The binder covers a largely nonpolar patch on a bacterial ester cyclase: one face of a helix, rich in glycine and alanine, and the neighboring loops, which display prolines, a phenylalanine and exposed backbone.

Target sequence: MSLVEQNKAILNRYMTAVNNHTVMDVLDLFADNFTDSSAPPGMPSGKEGFLAAHQVLETAFPDVRFTIDKVIAEGDKIGVVATGSGTNAGPFFGIPATGKTVTWWGVRLLRIENGKIAEAWGVFDQMGILQQMGVIPP

The starting design is a helical minibinder of 65 residues: SILEKAMRFTEAFNIFEIAEILKAAAPLSVEKYEEFMDFVDEKLKENGGKVPVEEALEKIEELLQ

Folding the sequences together gives this model.
């Protein structure tokens, strides 16, 4: 199995856990020194904080799911374009549940090292989420 | 405004604390969650932007009763 195929298998296992809401069952996919290089300054960048963000999202959207739209892989890097969706049935940070169905795009770049996710960068359409929840104007 | 309260809340707690608070608050009705957020926001304004996680969790427990 090529390195690219091995790294795509790691991504698929991670995304399966994301969609089953079982990311804590796949901590072994992440390097001990994992870092989220897109974490805001002063915020936790380790794997526990990265995975806690999934819990926050699952609380706000208990039915959250992601569809992988595109995957590119080269060397030790995997780029993912995904669409998230869910019903806002729980609180999202300081915002009460709105009951609205929300969809958003996101991009994630992962670096795989020694069969583990070692680094992540990412961005997602935060404004779109807030607009659909009715917190800010379209 | 809701956005101003949300911003103060997000600045006051790290992601681990936010995850814990929101998981505990998830069973609250919208009305009770709004009461919770008003309580926290008032405390944040009184205490220079800080509220212990334990105090937030105690308020949630009270509101669940």
């Amino acid at each position: 199995m090529s390195l690219v195929e091995q790294n795509k298998a790691i991504l698929n296992r991670y995304m399966t856990a994301v969609n089953n809401h079982t990311v804590m069952d796949v901590l072994d996919l992440f390097a001990d020194n994992f870092t989220d290089s897109s974490a805001p300054p002063g915020m936790p960048s380790g794997k526990e904080g990265f995975l806690a963000a999934h819990q926050v999202l699952e609380t706000a959207f208990p039915d959250v799911r992601f569809t992988i739209d595109k995957v590119i892989a080269e060397g030790d890097k995997i780029g993912v374009v995904a669409t998230g969706s869910g019903t806002n049935a729980g609180p999202f940070f300081g915002i009460p549940a709105t009951g609205k169905t929300v969809t958003w795009w996101g991009v994630r770049l992962l670096r795989i090292e020694n069969g583990k996710i070692a680094e992540a960068w990412g961005v997602f359409d935060q404004m779109g989420i807030l607009q659909q929840m009715g917190v800010i104007p379209p | 405004s809701i956005l101003e309260k949300a911003m103060r809340f997000t600045e006051a707690f790290n992601i681990f604390e936010i995850a814990e608070i929101l998981k505990a608050a998830a069973p609250l009705s919208v009305e009770k969650y709004e009461e919770f957020m008003d309580f926290v926001d008032e405390k944040l304004k009184e205490n220079g932007g800080k509220v212990p996680v334990e105090e937030a969790l105690e308020k949630i427990e009270e509101l669940l009763q």

Every structure and outcome here is a prediction model's informed guess, and none has been measured.

At the start, the binder's second helix lays I15, F16 and A19 along the target helix, from E48 to V56. Binder residues F9, T10, I18 and L22 surround target F93, while the third helix sets V30, Y33 and M37 against the same target loop, from P91 to P96. Each round edits the working design, meaning the best one so far.

Round 1 makes A56->V in the binder's fourth helix, and the calculation strongly disfavors it. The alanine has no steady contact with the target, yet with valine the model cannot place the binder reliably. Contacts do not explain this; a branched side chain may disturb the binder's own fold.

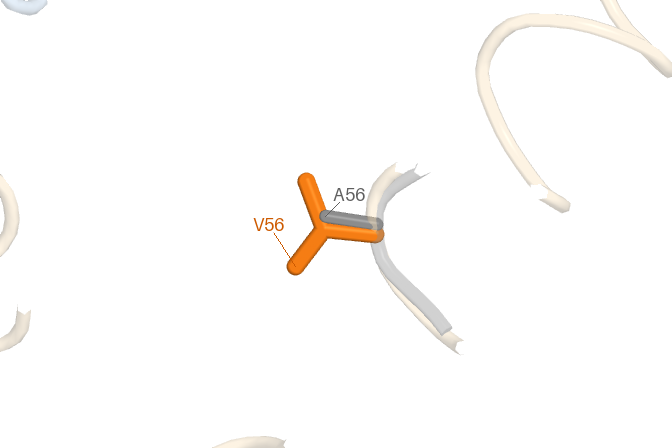
A56->V, with the old side chain gray and the new one orange; target residues, blue in close-ups, are too distant to appear here. Each close-up shows one of several predicted models, with close polar atoms joined by dashes; a bond that most other predictions lack is treated as absent in the text.

Round 2 tries M37->N in the third helix, leaving the design far less likely to bind, by the model. Methionine rests against target G94, and asparagine keeps that contact while adding a hydrogen bond to its backbone. Elsewhere, binder I15 trades target G49 for M43, binder A6 leaves target G94, and binder A19 loses its backbone hydrogen bond to target Q55. A new hydrogen bond need not repay the cost of burying a polar group.

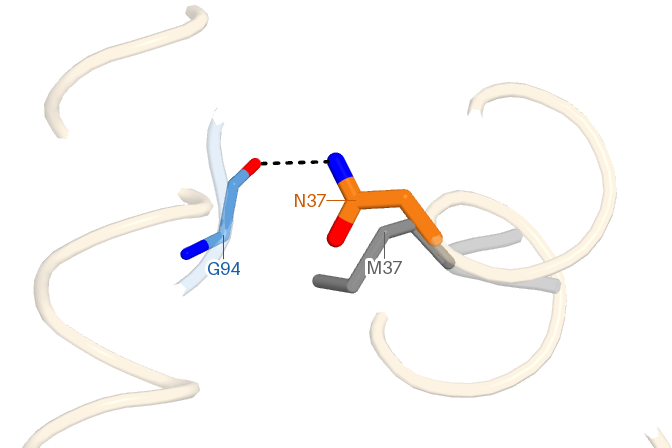
M37->N beside target G94.

Round 3 pairs I2->F with A6->S in the first helix, a combination the calculation heavily disfavors. The original residues touch target I95 and G94, respectively, and the variant has no dependable bound position. Either the ring's bulk or serine's polarity could be responsible.

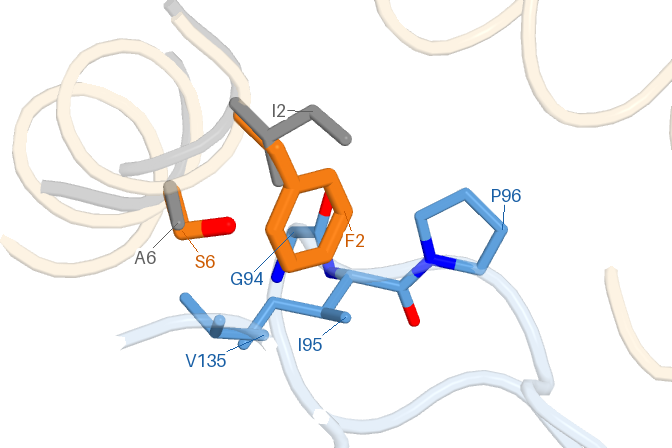
I2->F and A6->S laid onto the earlier pose, with target G94, I95, P96 and V135.

In round 4, M37->D is also strongly disfavored. The methionine that covered target G94 is gone, and no convincing complex forms in the model. Together with the asparagine result, this suggests that the spot prefers a long nonpolar side chain to a short polar one.

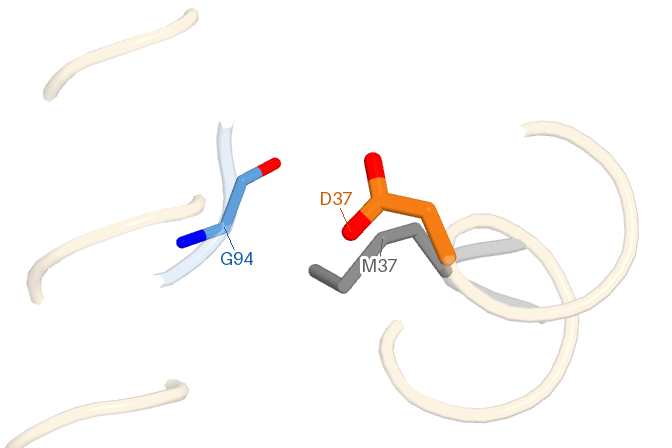
M37->D laid onto the earlier pose, near target G94.

With A19->E in round 5, the model finds binding much less likely. This second-helix alanine sits against target Q55 and hydrogen bonds to it through its backbone, whereas the glutamate variant cannot be docked with confidence. A long, charged side chain may fit poorly so near the target helix.

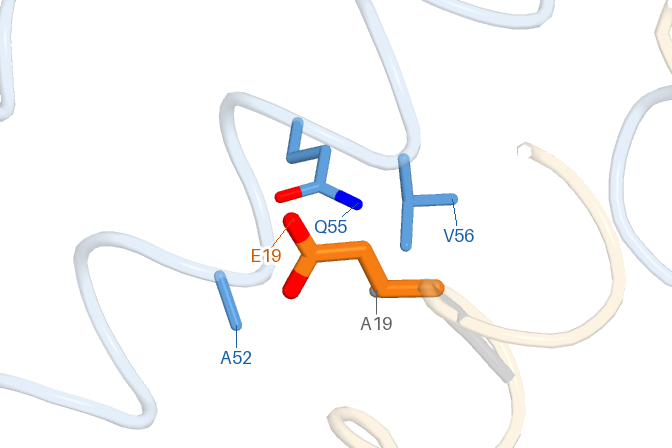
A19->E laid onto the earlier pose, with target A52, Q55 and V56.

Round 6 combines I15->T and F16->M in the second helix, and the calculation favors the pair. Threonine keeps isoleucine's contacts with target A52 and A53 but gives up G49 and V56. Methionine, like phenylalanine, lies on target P44, E48 and G49, though it misses A52, which binder A19 now touches. Binder I2 replaces L3 against target V135, while binder A6 loses target G94 and the hydrogen bond to target Q55 disappears. This round alone cannot assign the credit, and both edits enter the working design.

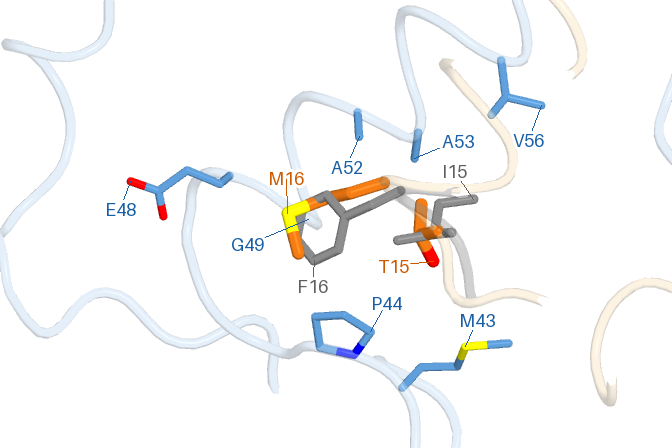
I15->T and F16->M among target M43, P44, E48, G49, A52, A53 and V56.

Round 7 brings M16->P, which makes binding far less likely, by the model. Methionine's contacts with target P44, E48 and G49 give way to an uncertain placement. Proline lacks both methionine's reach and a backbone NH, so it may shorten the contact surface or distort the helix.

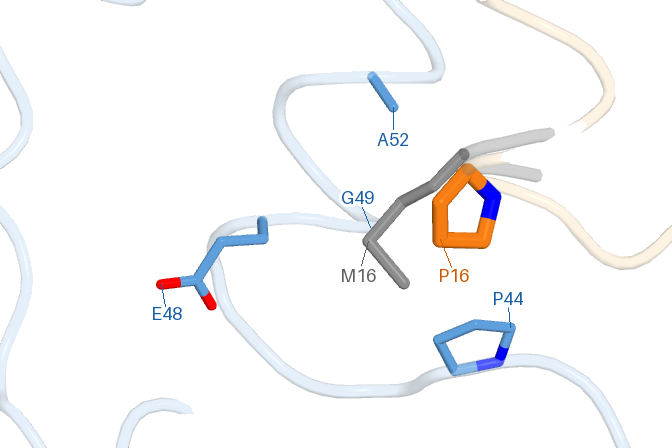
M16->P laid onto the earlier pose, with target P44, E48, G49 and A52.

The edit in round 8 is Y33->F, and it is sharply disfavored by the calculation. Tyrosine lies across target P91, G94, I95 and P96 and hydrogen bonds to the backbone of F93. Phenylalanine lacks only the hydroxyl, yet the model no longer settles on a complex, suggesting that this group anchors the ring to the loop.

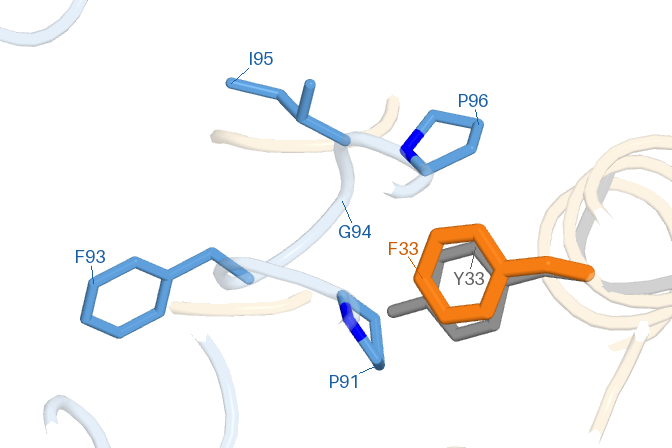
Y33->F laid onto the earlier pose, with target P91 and F93 through P96.

Round 9 applies T15->I, and the design becomes more likely to bind, by the model. Where threonine reached only target A52 and A53, isoleucine also meets G49, V56 and F93, linking helix and loop. Binder L3 gains target V135 and I136 and binder M16 gains target A52, although binder I2 and I18 lose target V135 and V56, respectively. The edit is kept. The working design now differs from the start only by F16->M, which isolates methionine as a predicted gain, perhaps because its flexible chain follows this shallow surface better than a rigid ring.

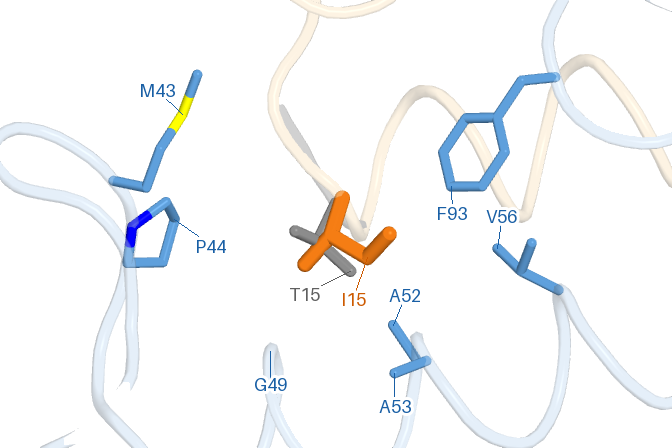
T15->I with target M43, P44, G49, A52, A53, V56 and F93.

In round 10, T10->L and Y33->L together are strongly disfavored. Threonine had touched target F93 and tyrosine had spanned the surrounding loop; the variant finds no reliable seat. Losing the tyrosine hydroxyl is a plausible cause, but the two edits cannot be separated.

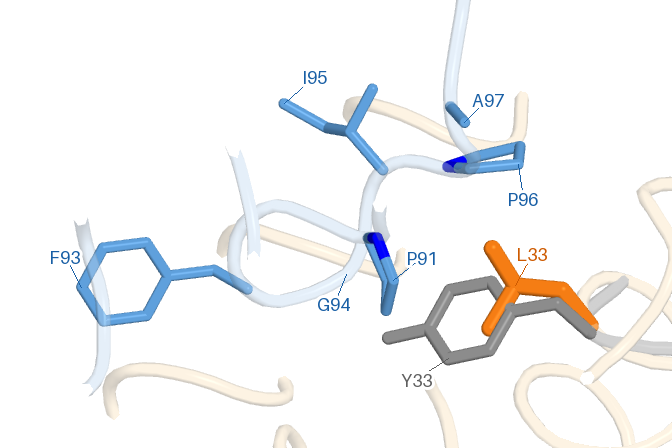
Y33->L laid onto the earlier pose, with target P91 and F93 through A97.

Round 11 places F13->E in the loop between the binder's first two helices, and the model rates binding much less likely. Phenylalanine only grazes target M43, so direct contact hardly explains why the complex becomes uncertain. The ring may support the binder's own structure, or a charge may be unwelcome here.

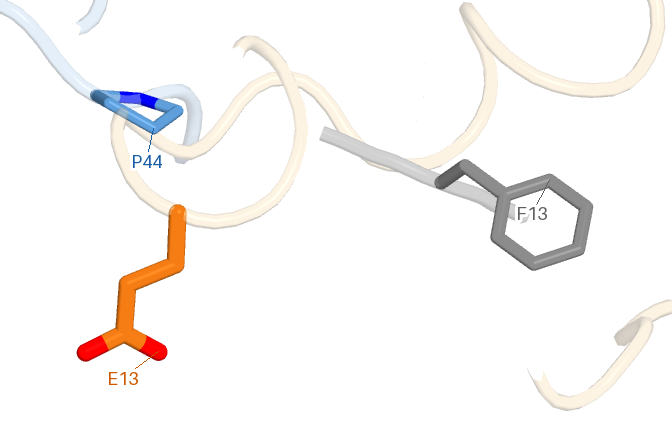
F13->E laid onto the earlier pose, near target P44.

I2->A, in round 12, is heavily disfavored by the calculation. Isoleucine leans on target I95 and P96, while alanine makes no lasting contact. The binder shifts, and its L3 comes away from target V135 and I136. The larger side chain seems to hold this end of the first helix in place.

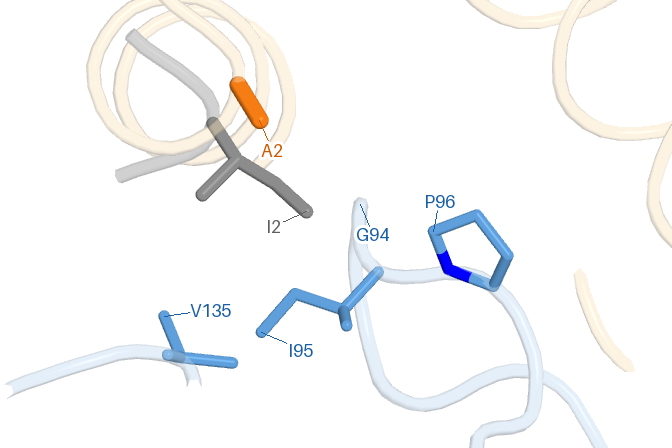
I2->A with target G94, I95, P96 and V135.

Round 13 tests V30->E in the third helix, and predicted binding becomes far less likely. Valine sits against target P96, but with glutamate no trustworthy arrangement emerges. A proline ring offers a carboxylate no partner, which may account for the loss.

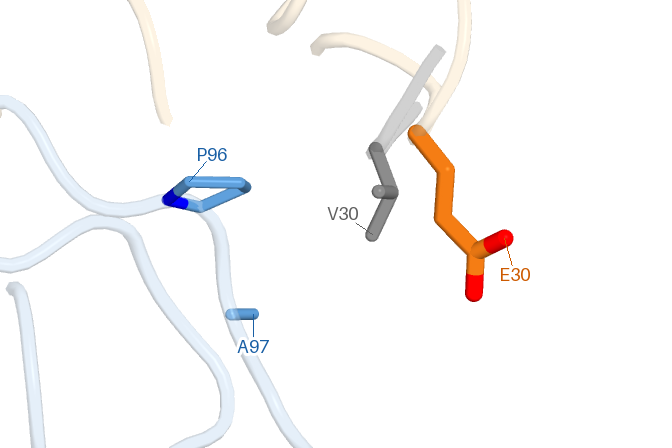
V30->E laid onto the earlier pose, with target P96 and A97.

Round 14 makes T10->F, which the calculation disfavors, though less severely. Both side chains touch target F93, and binder I2 gains target V135. The contacts leave the decline unexplained, but they show that putting one aromatic ring beside another is no guarantee of improvement.

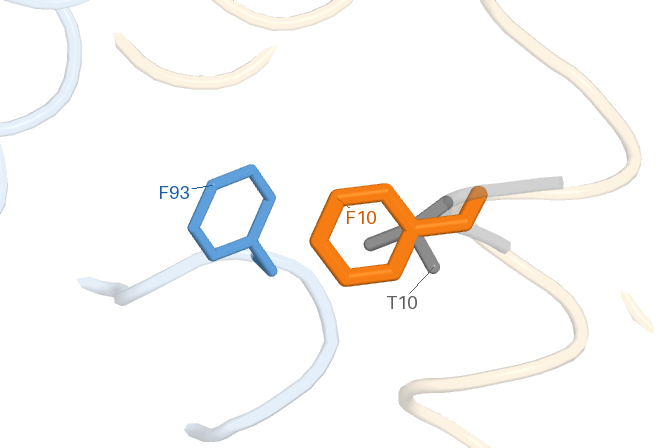
T10->F beside target F93.

Round 15 makes L22->S in the second helix, and the calculation favors it. Leucine pressed on target P91 and F93, whereas serine merely brushes T59 and P91. Binder F9 gains target G94, and the hydrogen bond from binder Y33 moves from the backbone of target F93 to that of G94. Binder I2 and V30 lose target I95 and P96, respectively. A smaller, polar residue may let the loop settle differently against the binder. Serine joins the working design.

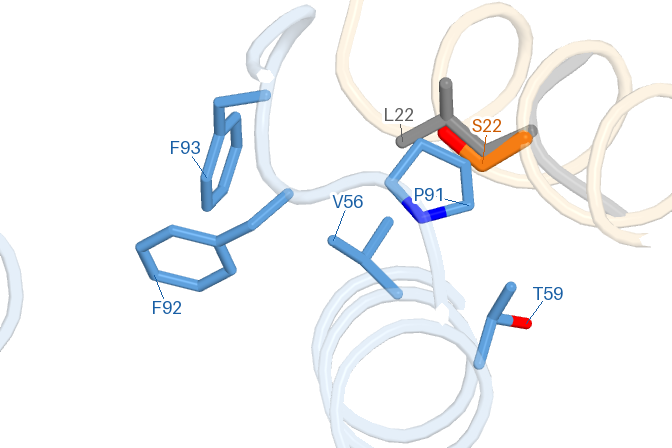
L22->S with target V56, T59, P91, F92 and F93.

Round 16 couples A6->S with F9->L, making binding much less likely, by the model. Binder position 6 moves from target G94 to I95, and position 9 keeps target F93 but loses G94. Although binder I2 and T10 pick up contacts, binder Y33 loses its hydrogen bond and L3 leaves target V135 and I136. The fit around target G94 appears to suffer, through either edit or both.

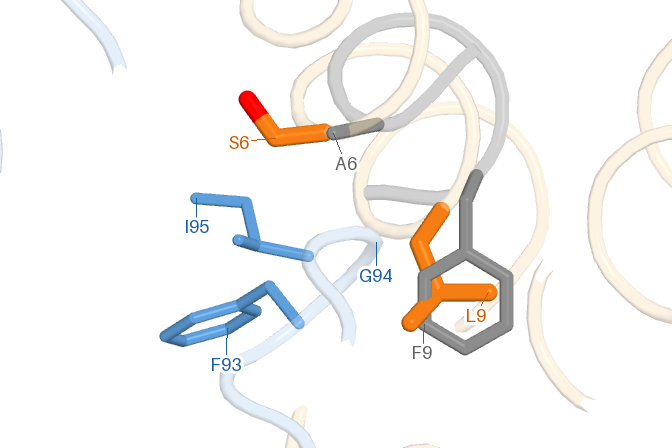
A6->S and F9->L with target F93, G94 and I95.

In round 17, S22->T is neither favored nor disfavored. Threonine rests more fully on target T59 and P91 than serine does. The hydrogen bond from binder A19 to target Q55 returns, that from binder Y33 to target G94 goes, and binder I2 swaps target P96 for I95. These changes may offset one another, and the working design keeps serine.

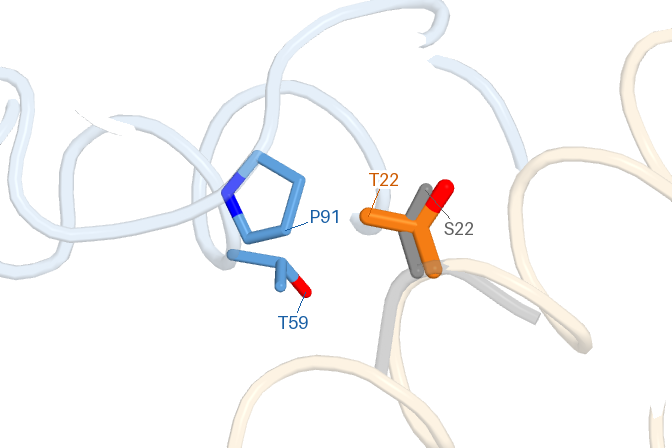
S22->T with target T59 and P91.

Round 18 joins A19->V to Y33->H, and the pair is strongly disfavored. Valine extends alanine's contact with target A52 to Q55 and V56. Histidine retains target P91, P96 and the hydrogen bond to G94, but no longer lies against that glycine. Binder T10 also loses target F93, and binder A6 and M16 change partners. Valine may crowd the helix, or histidine may cover the loop too poorly; keeping the hydrogen bond is not enough for this pair.

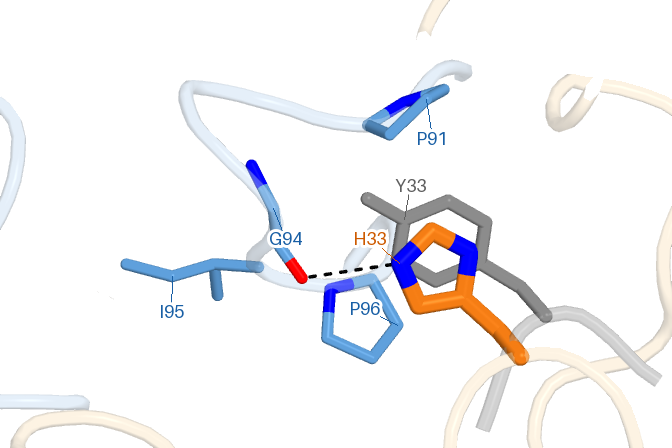
Y33->H with target P91, G94, I95 and P96.

The best design overall is the one from round 15, which carries F16->M and L22->S. By the model, it is far more likely to bind than the start, and its interface is predicted with confidence.

Final sequence: SILEKAMRFTEAFNIMEIAEISKAAAPLSVEKYEEFMDFVDEKLKENGGKVPVEEALEKIEELLQ

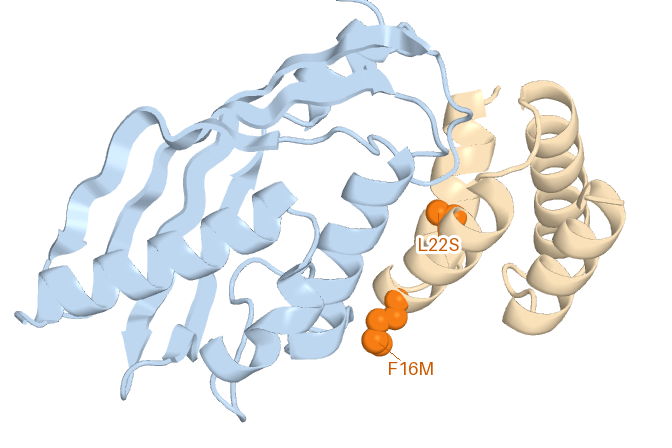
The final complex, with the target pale blue, the binder pale orange and the side chains from F16->M and L22->S as orange spheres.

The predictions favor a binder that grips both the target helix and the loop around F93. Against the helix, they favor isoleucine at binder position 15, flexible methionine at 16 and a small alanine at 19. Against the loop, they favor tyrosine at binder position 33, with its ring on the target's prolines and glycine and its hydroxyl available to the backbone. Binder F9, T10 and I18 enclose target F93, binder A6 and M37 cover target G94, and the nonpolar I2 and L3 secure the binder's first helix. Binder position 22 does best with a small polar residue, serine or threonine.

The calculation disfavors acidic residues at binder positions 13, 19, 30 and 37, as well as asparagine at 37, proline at 16, alanine at 2, phenylalanine at 10 or 33, and valine at 56, away from the interface. Overall, it favors closely fitted nonpolar side chains around a tyrosine anchor, and extra contacts alone do not ensure a gain.